# Nanobody mutations against a DUF722 domain-containing protein

Target, a DUF722 domain-containing protein: MYELSNRDLDGIDIELGRYRTIANKIYLRRQELIHNKKHGNETYIRSQGKKVSSPTEDTIIRIEEDLTLRYLEGFKLIVDTLMENLIDTDLVIFKMRFLEAGVTWEDVAEKLSKSTRYINSRRKVIAKRFIELKGY

Starting nanobody: QVQLQESGGGLVQPGGSLRLSCAASGFTIRLSMMSWVRQAPGEGREWVSSIIGIAGRTYYADSVKGRFTIARDNVKNTLYLLMDSLKSDDTAVYYCAKRSLDAETLDIRDYWGQGTQVTVSS

Co-folded model of the target and the binder:
Amino acid sequence: MYELSNRDLDGIDIELGRYRTIANKIYLRRQELIHNKKHGNETYIRSQGKKVSSPTEDTIIRIEEDLTLRYLEGFKLIVDTLMENLIDTDLVIFKMRFLEAGVTWEDVAEKLSKSTRYINSRRKVIAKRFIELKGY
Amino acid sequence: QVQLQESGGGLVQPGGSLRLSCAASGFTIRLSMMSWVRQAPGEGREWVSSIIGIAGRTYYADSVKGRFTIARDNVKNTLYLLMDSLKSDDTAVYYCAKRSLDAETLDIRDYWGQGTQVTVSS
């Protein structure tokens, strides 16, 4: 197995940091799709004159087919699964580091009364579990 | 609708063996942290063993190492606990558990089966 470089770990930290806002981003994307932002072809249904789906059915189809929303929901699922697969001590570390803004790895070590060496080893484990789930 | 159904408990003599099963539905056990937890009369719950994630990493309480084996069948979506060299202090209700998170608070919220009784008596 490969070892992750410090730059690899920093990149994973940035990616995992996006979890804090992911639910809001999913909500906002859904609102965009529901409201259509008025970019859509509102006259599309009228001008075609055929029995197309209702506005509600069209909205459902837009939501189900949206690639951006599918990406966001996929990311949330991966990180939710990560948290469900972390042993209790690693889950506490994860929540402390990524669910609260502005918390550094050094802050986590201090709060848990653990060495920075210990926390860095758990950081690497968390990162490896995340990579394994992304590849799955 | 996560559901867990334990079975395979019973009465056994010291030194005997049992295999517990937990049929799971509503989720994929391969992607989950699955655990066995036991509760003896008048005591709190005691973690016994876990099998975690895609790699199937296994963990055991010191009290059961070398005697119990956790396993899973990902095709049948079923968790097992193979118990050998049973002792009287293994007498307990054994629960199958799935680690989950509360969707709003992100706190741990495990799902539990109803349990299966294991009694080890001379």
């Amino acid at each position: 197995m490969y070892e992750l470089s410090n730059r690899d770990l920093d990149g994973i930290d940035i990616e995992l940091g996006r979890y804090r806002t992911i639910a809001n981003k999913i909500y906002l994307r859904r609102q965009e799709l529901i409201h259509n932002k008025k970019h859509g072809n509102e006259t599309y249904i009228r001008s075609q004159g055929k029995k197309v789906s209702s506005p509600t059915e069209d909205t459902i189809i837009r939501i189900e087919e949206d690639l951006t929303l599918r990406y966001l929901e996929g990311f949330k699922l991966i990180v939710d699964t990560l948290m469900e697969n972390l042993i209790d001590t690693d889950l506490v570390i994860f929540k402390m580091r990524f669910l609260e803004a502005g918390v550094t790895w050094e802050d986590v070590a201090e709060k848990l009364s653990k060495s920075t060496r210990y926390i860095n080893s758990r950081r690497k484990v968390i990162a490896k579990r995340f990579i394994e789930l992304k590849g799955y | 609708q996560v559901q867990l159904q334990e079975s395979g408990g019973g009465l056994v003599q010291p030194g005997g063996s049992l295999r517990l099963s937990c049929a799971a539905s509503g989720f994929t056990i391969r992607l989950s942290m699955m655990s066995w937890v036991r509760q003896a009369p008048g005591e709190g719950r005691e973690w016994v063993s876990s099998i975690i994630g895609i790699a199937g990493r296994t963990y055991y309480a010191d009290s059961v190492k070398g005697r119990f084996t956790i396993a899973r069948d990902n095709v049948k979506n079923t968790l097992y606990l193979l118990m050998d060299s049973l002792k009287s202090d293994d007498t307990a209700v054994y629960y199958c558990a799935k680690r989950s998170l509360d969707a709003e608070t992100l706190d741990i919220r495990d799902y539990w089966g109803q349990g299966t009784q294991v009694t080890v008596s001379s």

All structures and binding changes here come from computational prediction, not from measurement.

## Round 1: p.Arg30Trp + p.Arg99Lys

Problem: What happens when arginines in the binder's CDR1 and CDR3 loops become tryptophan and lysine?

Solution: Predicted binding is reduced, and the starting design remains the parent. Arg30 lies against target Tyr136, while Arg99 touches target Glu84, hydrogen-bonds to the Leu86 backbone and forms a salt bridge with Asp88. Lysine keeps the charge but may not reproduce this network. The variant cannot be placed reliably, so its contacts are unknown.

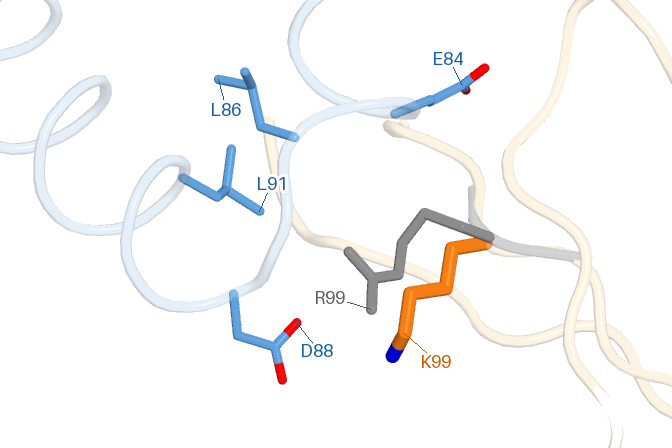
Mutation p.Arg99Lys on the parent's pose, with the old side chain gray, the new one orange, and target Glu84, Leu86, Asp88 and Leu91 blue. Throughout, dashed lines are the polar contacts of just the one model drawn; some don't hold up in repeat predictions, and the text doesn't count them.

## Round 2: p.Gly53Gln + p.Lys98Asn + p.Arg99Thr

Problem: How do neutral, polar residues fare in place of a CDR2 glycine and two CDR3 charges?

Solution: They are computed to be unfavorable. In the parent, the Gly53 backbone hydrogen-bonds to target Asn85, and Lys98 and Arg99 pair with target Glu84 and Asp88. No dependable pose emerges, but neutral side chains cannot keep those salt bridges, a plausible cost.

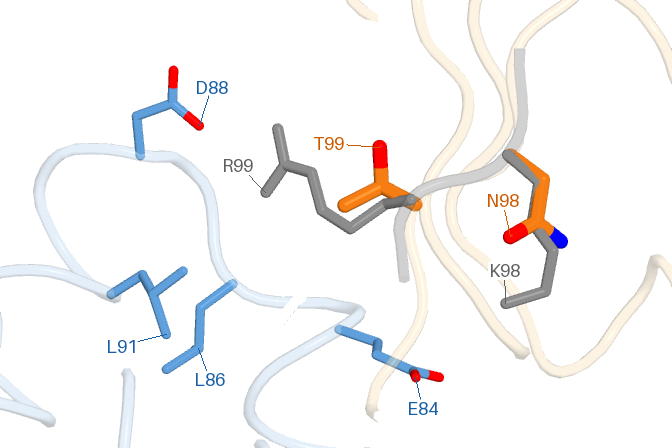
Mutations p.Arg99Thr + p.Lys98Asn on the parent's pose, beside target Glu84, Leu86, Asp88 and Leu91.

## Round 3: p.Ser100Thr + p.Ala103Ser

Problem: What does adding a methyl group and a hydroxyl to CDR3 do?

Solution: The pair is predicted to stabilize the complex and is carried forward. Binder residue 100 only grazes target Glu84 either way, residue 103 has no consistent partner, and Gly53 loses its hydrogen bond to target Asn85. These contacts do not explain the gain.

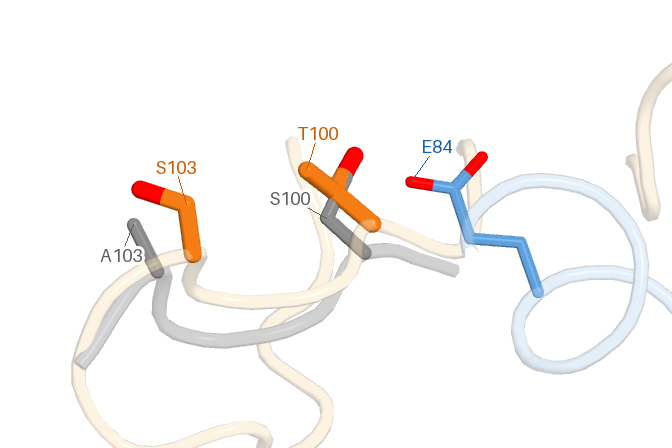
Mutations p.Ser100Thr + p.Ala103Ser with target Glu84.

## Round 4: p.Arg57Asp

Problem: What follows from reversing a charge in CDR2?

Solution: Predicted binding is improved, making this the new parent. Arg57 paired with target Glu132 but sat near the positive Lys128 and Arg129. Asp57 forms a salt bridge with target Arg129, probably turning repulsion into attraction. Elsewhere, binder Met33 gains contact with target Leu86 and Ile87, binder Gly53 recovers its hydrogen bond, and binder Leu106 loses contact with target Leu99.

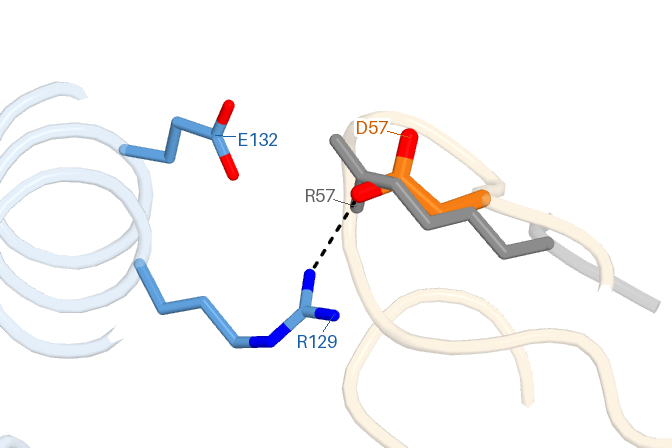
Mutation p.Arg57Asp with target Arg129 and Glu132.

## Round 5: p.Ala55Ser + p.Leu101Tyr + p.Leu106Gly

Problem: What if CDR2 gains a hydroxyl while two CDR3 leucines become tyrosine and glycine?

Solution: This is a far poorer predicted binder, so the parent stays. Ala55 only brushes target Glu132, but Leu101 rests against target Asp80, Met83 and Glu84. The backbones of Leu101 and Leu106 hydrogen-bond to target Glu84 and Lys95, respectively. A bulky ring and a flexible glycine might unsettle this loop, though the variant's placement is uncertain.

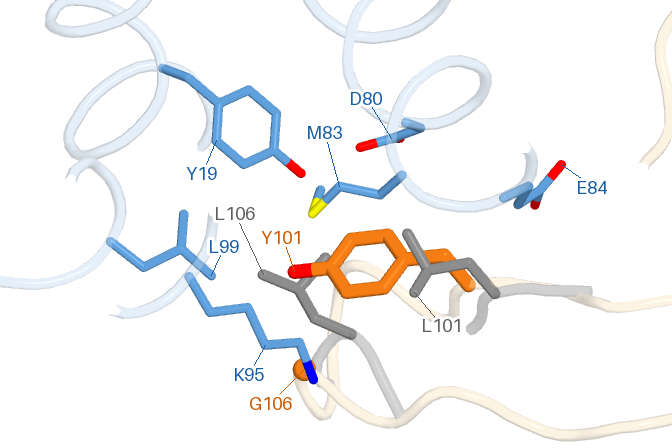
Mutations p.Leu101Tyr + p.Leu106Gly with target Tyr19, Asp80, Met83, Glu84, Lys95 and Leu99.

## Round 6: p.Ser32Arg + p.Ile52Arg + p.Arg99Glu

Problem: How does the complex respond to new arginines in CDR1 and CDR2 and a glutamate in CDR3?

Solution: The set is predicted to destabilize it greatly and is dropped. In the parent, Ser32 skims target Asn85, and Ile52 contacts target Asn85 and Arg129. Without a trustworthy pose, repulsion is only an inference: Arg52 would approach target Arg129, and Glu99 would face target Glu84 and Asp88.

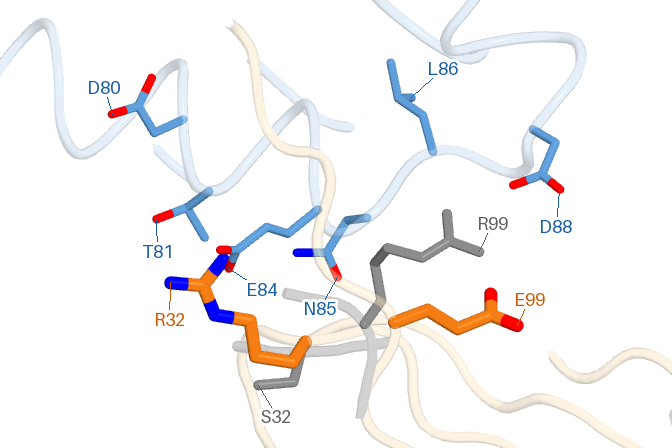
Mutations p.Arg99Glu + p.Ser32Arg on the parent's pose, near target Asp80, Thr81, Glu84, Asn85, Leu86 and Asp88.

## Round 7: p.Ser32Lys

Problem: What does a lysine at this CDR1 position do alone?

Solution: It is predicted to be harmful and is not kept. Where Ser32 hardly met target Asn85, Lys32 forms a salt bridge with target Glu84. However, binder Lys98 loses its own bridge to that glutamate, suggesting that the lysines compete for one partner.

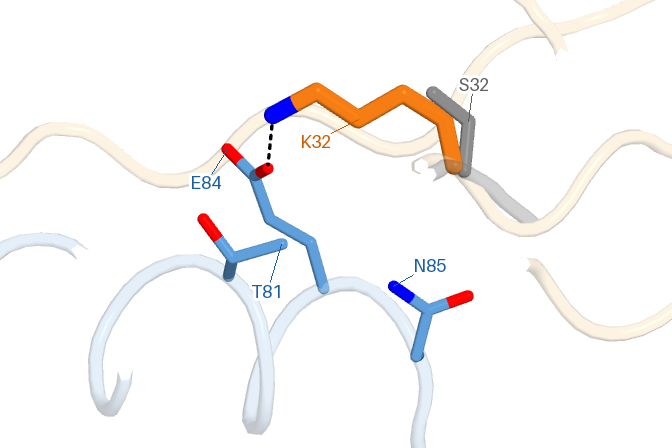
Mutation p.Ser32Lys with target Thr81, Glu84 and Asn85.

## Round 8: p.Ser32Tyr + p.Asp57Gly + p.Leu106Ser

Problem: What comes of a larger side chain in CDR1 with smaller residues in CDR2 and CDR3?

Solution: Predicted binding is sharply reduced, and the parent stands. Glycine cannot keep Asp57's salt bridge to target Arg129, and Tyr32 may crowd target Asn85. Serine could retain Leu106's backbone bond to target Lys95, but the modelled arrangement is too uncertain to tell.

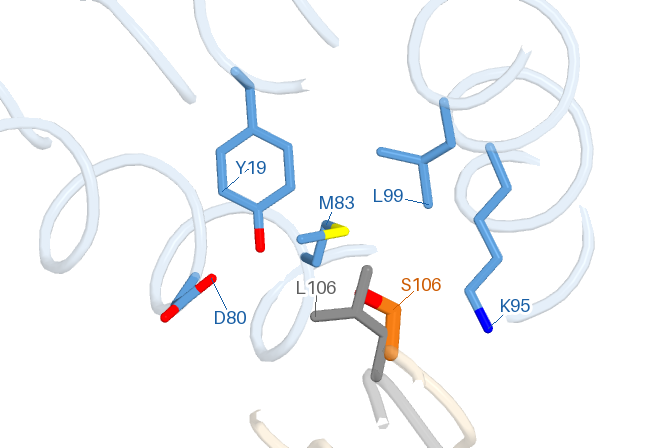
Mutation p.Leu106Ser with target Tyr19, Asp80, Met83, Lys95 and Leu99.

## Round 9: p.Ile52Gln + p.Gly53Gln + p.Leu106Trp

Problem: How do two CDR2 glutamines and a CDR3 tryptophan fare?

Solution: They are computed to be strongly unfavorable and are discarded. Trp106 keeps the backbone bond to target Lys95 and adds contact with Tyr19, Met83 and Leu99. Gln52 still touches target Arg129 but leaves Asn85, while Gln53 trades a backbone hydrogen bond for packing against target Asn85 and Leu133. Binder Met33 also loses target Leu86. Disruption around Asn85 may outweigh the added packing.

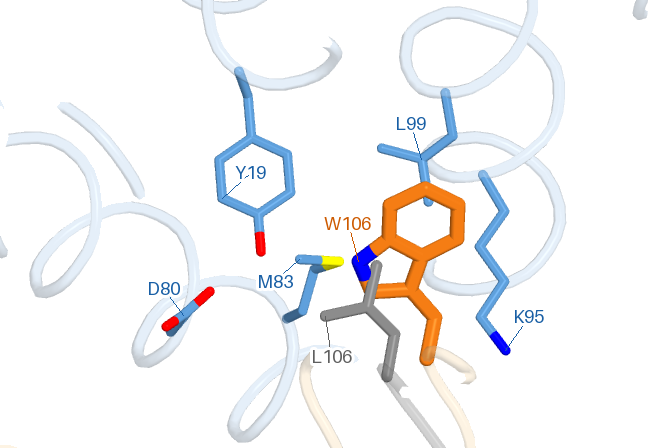
Mutation p.Leu106Trp with target Tyr19, Asp80, Met83, Lys95 and Leu99.

## Round 10: p.Thr100His

Problem: What is the effect of an imidazole ring at this CDR3 position?

Solution: Predicted binding is essentially unchanged, and the parent keeps threonine. Both residues make only glancing contact with target Glu84, which may explain the tolerance.

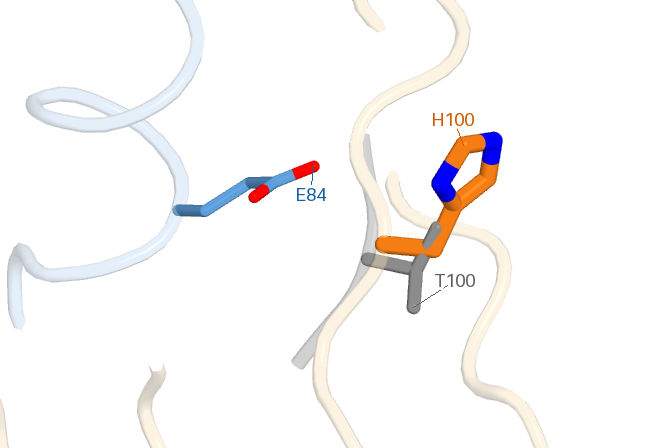
Mutation p.Thr100His with target Glu84.

## Round 11: p.Ser32Asp + p.Ser103Arg

Problem: What if serines in CDR1 and CDR3 take opposite charges?

Solution: The pair is predicted to be very harmful and is left behind. Ser32 lightly touches target Asn85, as Ser103 does target Lys76 and Asp80. Asp32 might repel target Glu84, and Arg103 target Lys76, but no reliable structure confirms either idea.

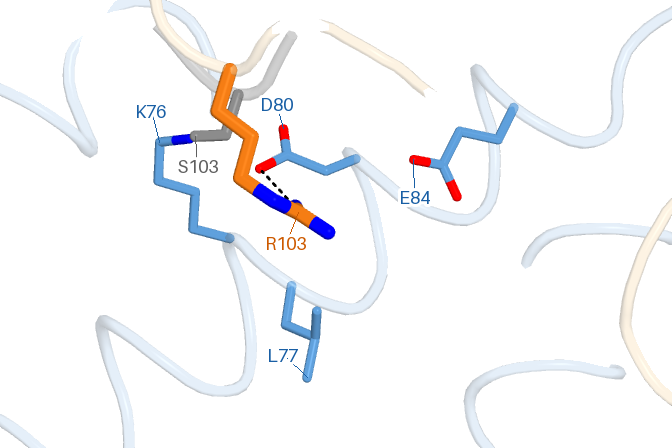
Mutation p.Ser103Arg with target Lys76, Leu77, Asp80 and Glu84.

## Round 12: p.Met33Val + p.Asp57Arg + p.Arg99Lys

Problem: How does a CDR1 valine combine with arginine in CDR2 and lysine in CDR3?

Solution: The result is a much poorer predicted binder, leaving the parent in place. Its binding geometry is unresolved. Valine may be too short to follow Met33 along target Asn85, Leu86 and Ile87. Arg57 undoes the favorable charge reversal beside target Arg129, and Lys99 again replaces the arginine that bonds to target Leu86 and Asp88.

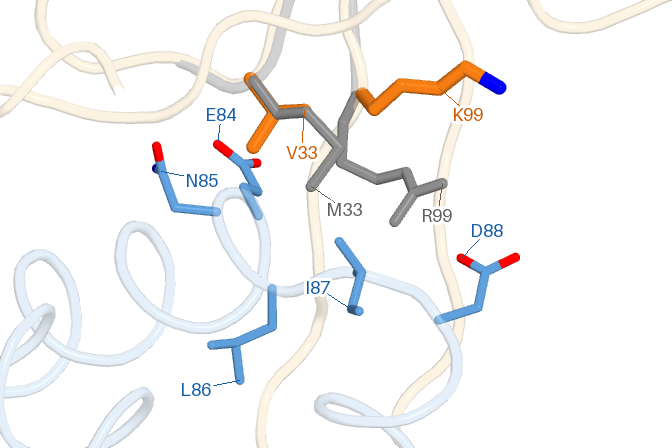
Mutations p.Arg99Lys + p.Met33Val on the parent's pose, along target Glu84 through Asp88.

## Round 13: p.Ile52Ala + p.Gly53Lys + p.Leu106Ile

Problem: What happens when CDR2 takes alanine and lysine, and a CDR3 leucine becomes its isomer?

Solution: Predicted binding is greatly reduced, so none is adopted. Ala52 has less reach toward target Asn85 and Arg129, and Lys53 may disturb glycine's backbone bond to Asn85. Ile106 branches nearer the backbone that bonds to target Lys95. With no convincing pose, the cause stays open.

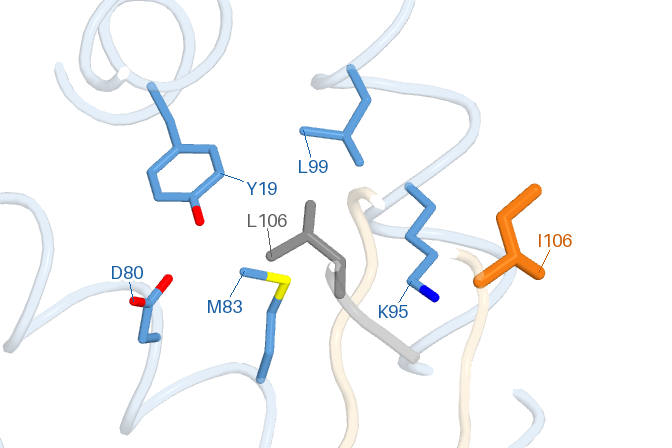
Mutation p.Leu106Ile on the parent's pose, with target Tyr19, Asp80, Met83, Lys95 and Leu99.

## Round 14: p.Gly53Met + p.Arg99Thr

Problem: What do a CDR2 methionine and a CDR3 threonine do together?

Solution: They are predicted to destabilize the complex severely, and the parent is retained. The new contacts cannot be assigned. Threonine lacks the charge for Arg99's salt bridge to target Asp88, and methionine adds bulk where Gly53 approaches target Asn85, so either could contribute.

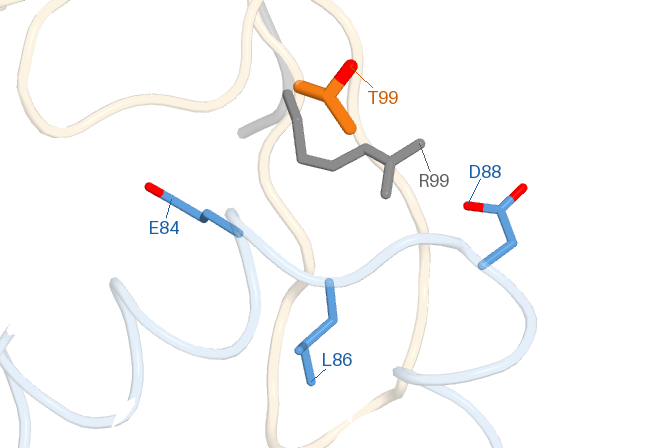
Mutation p.Arg99Thr on the parent's pose, with target Glu84, Leu86 and Asp88.

## Round 15: p.Met33Asn + p.Thr100Ser + p.Leu101Ile

Problem: What results from an amide in CDR1 and two conservative CDR3 swaps?

Solution: The set is computed to be favorable and becomes the parent. Asn33 replaces methionine's packing with hydrogen bonds, to the target Glu84 backbone and from its own backbone to target Asn85. Ile101 keeps leucine's contacts with target Met83 and Glu84 but exchanges Asp80 for the nonpolar Leu91, while Ser100 still only grazes Glu84. Binder Leu106 regains target Leu99, and binder Gly53 loses its hydrogen bond. Better polar and nonpolar matching may both help, but no mutation is isolated.

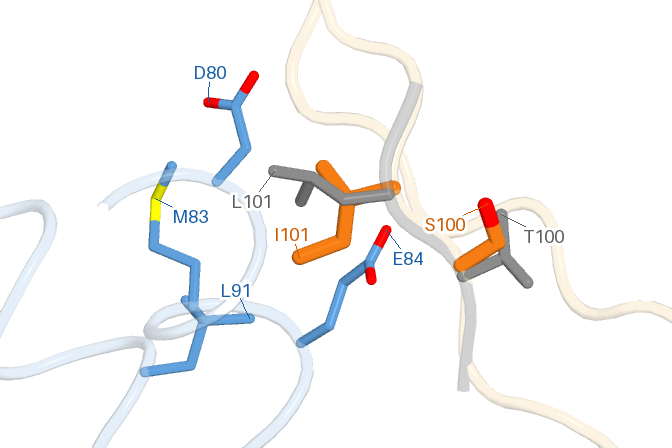
Mutations p.Leu101Ile + p.Thr100Ser with target Asp80, Met83, Glu84 and Leu91.

## What the predictions favor

The best design, p.Met33Asn + p.Arg57Asp + p.Leu101Ile + p.Ala103Ser, is a far better predicted binder than the start.

Its sequence: QVQLQESGGGLVQPGGSLRLSCAASGFTIRLSNMSWVRQAPGEGREWVSSIIGIAGDTYYADSVKGRFTIARDNVKNTLYLLMDSLKSDDTAVYYCAKRSIDSETLDIRDYWGQGTQVTVSS

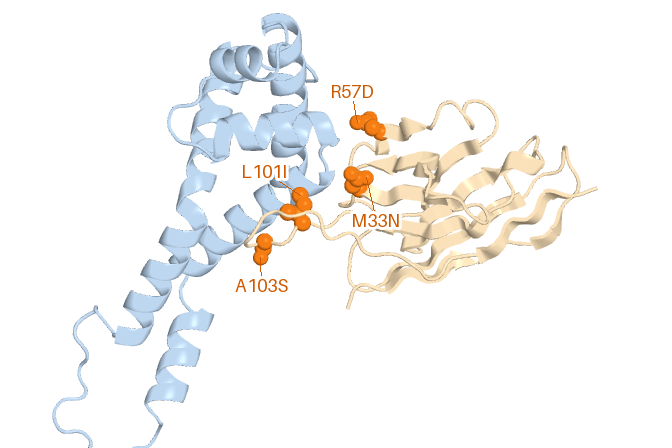
The final complex, with the target pale blue, the binder pale orange and side chains that differ from the start as orange spheres.

The predictions favor complementary charges: binder Asp57 opposite target Arg129, and binder Lys98 and Arg99 opposite target Glu84 and Asp88. Only Asp57 is supported by a single mutation, though every variant lacking Arg99 fares worse.

Around these charges, the favored design hydrogen-bonds to target Glu84 and Asn85 through a compact, polar Asn33. Its aliphatic Ile101 and Leu106 cover target Met83, Leu91, Tyr19 and Leu99. Binder Ile52 rests on target Asn85, while binder Arg30, Leu31 and Ile54 meet target Tyr136.

The predictions argue against arginine at binder position 57 and a competing lysine at 32. Less directly, since the evidence comes from combined mutations, they disfavor other large or charged residues at 32 and replacements for Ile52, Gly53 or Leu106. A new contact should always be weighed against those it displaces.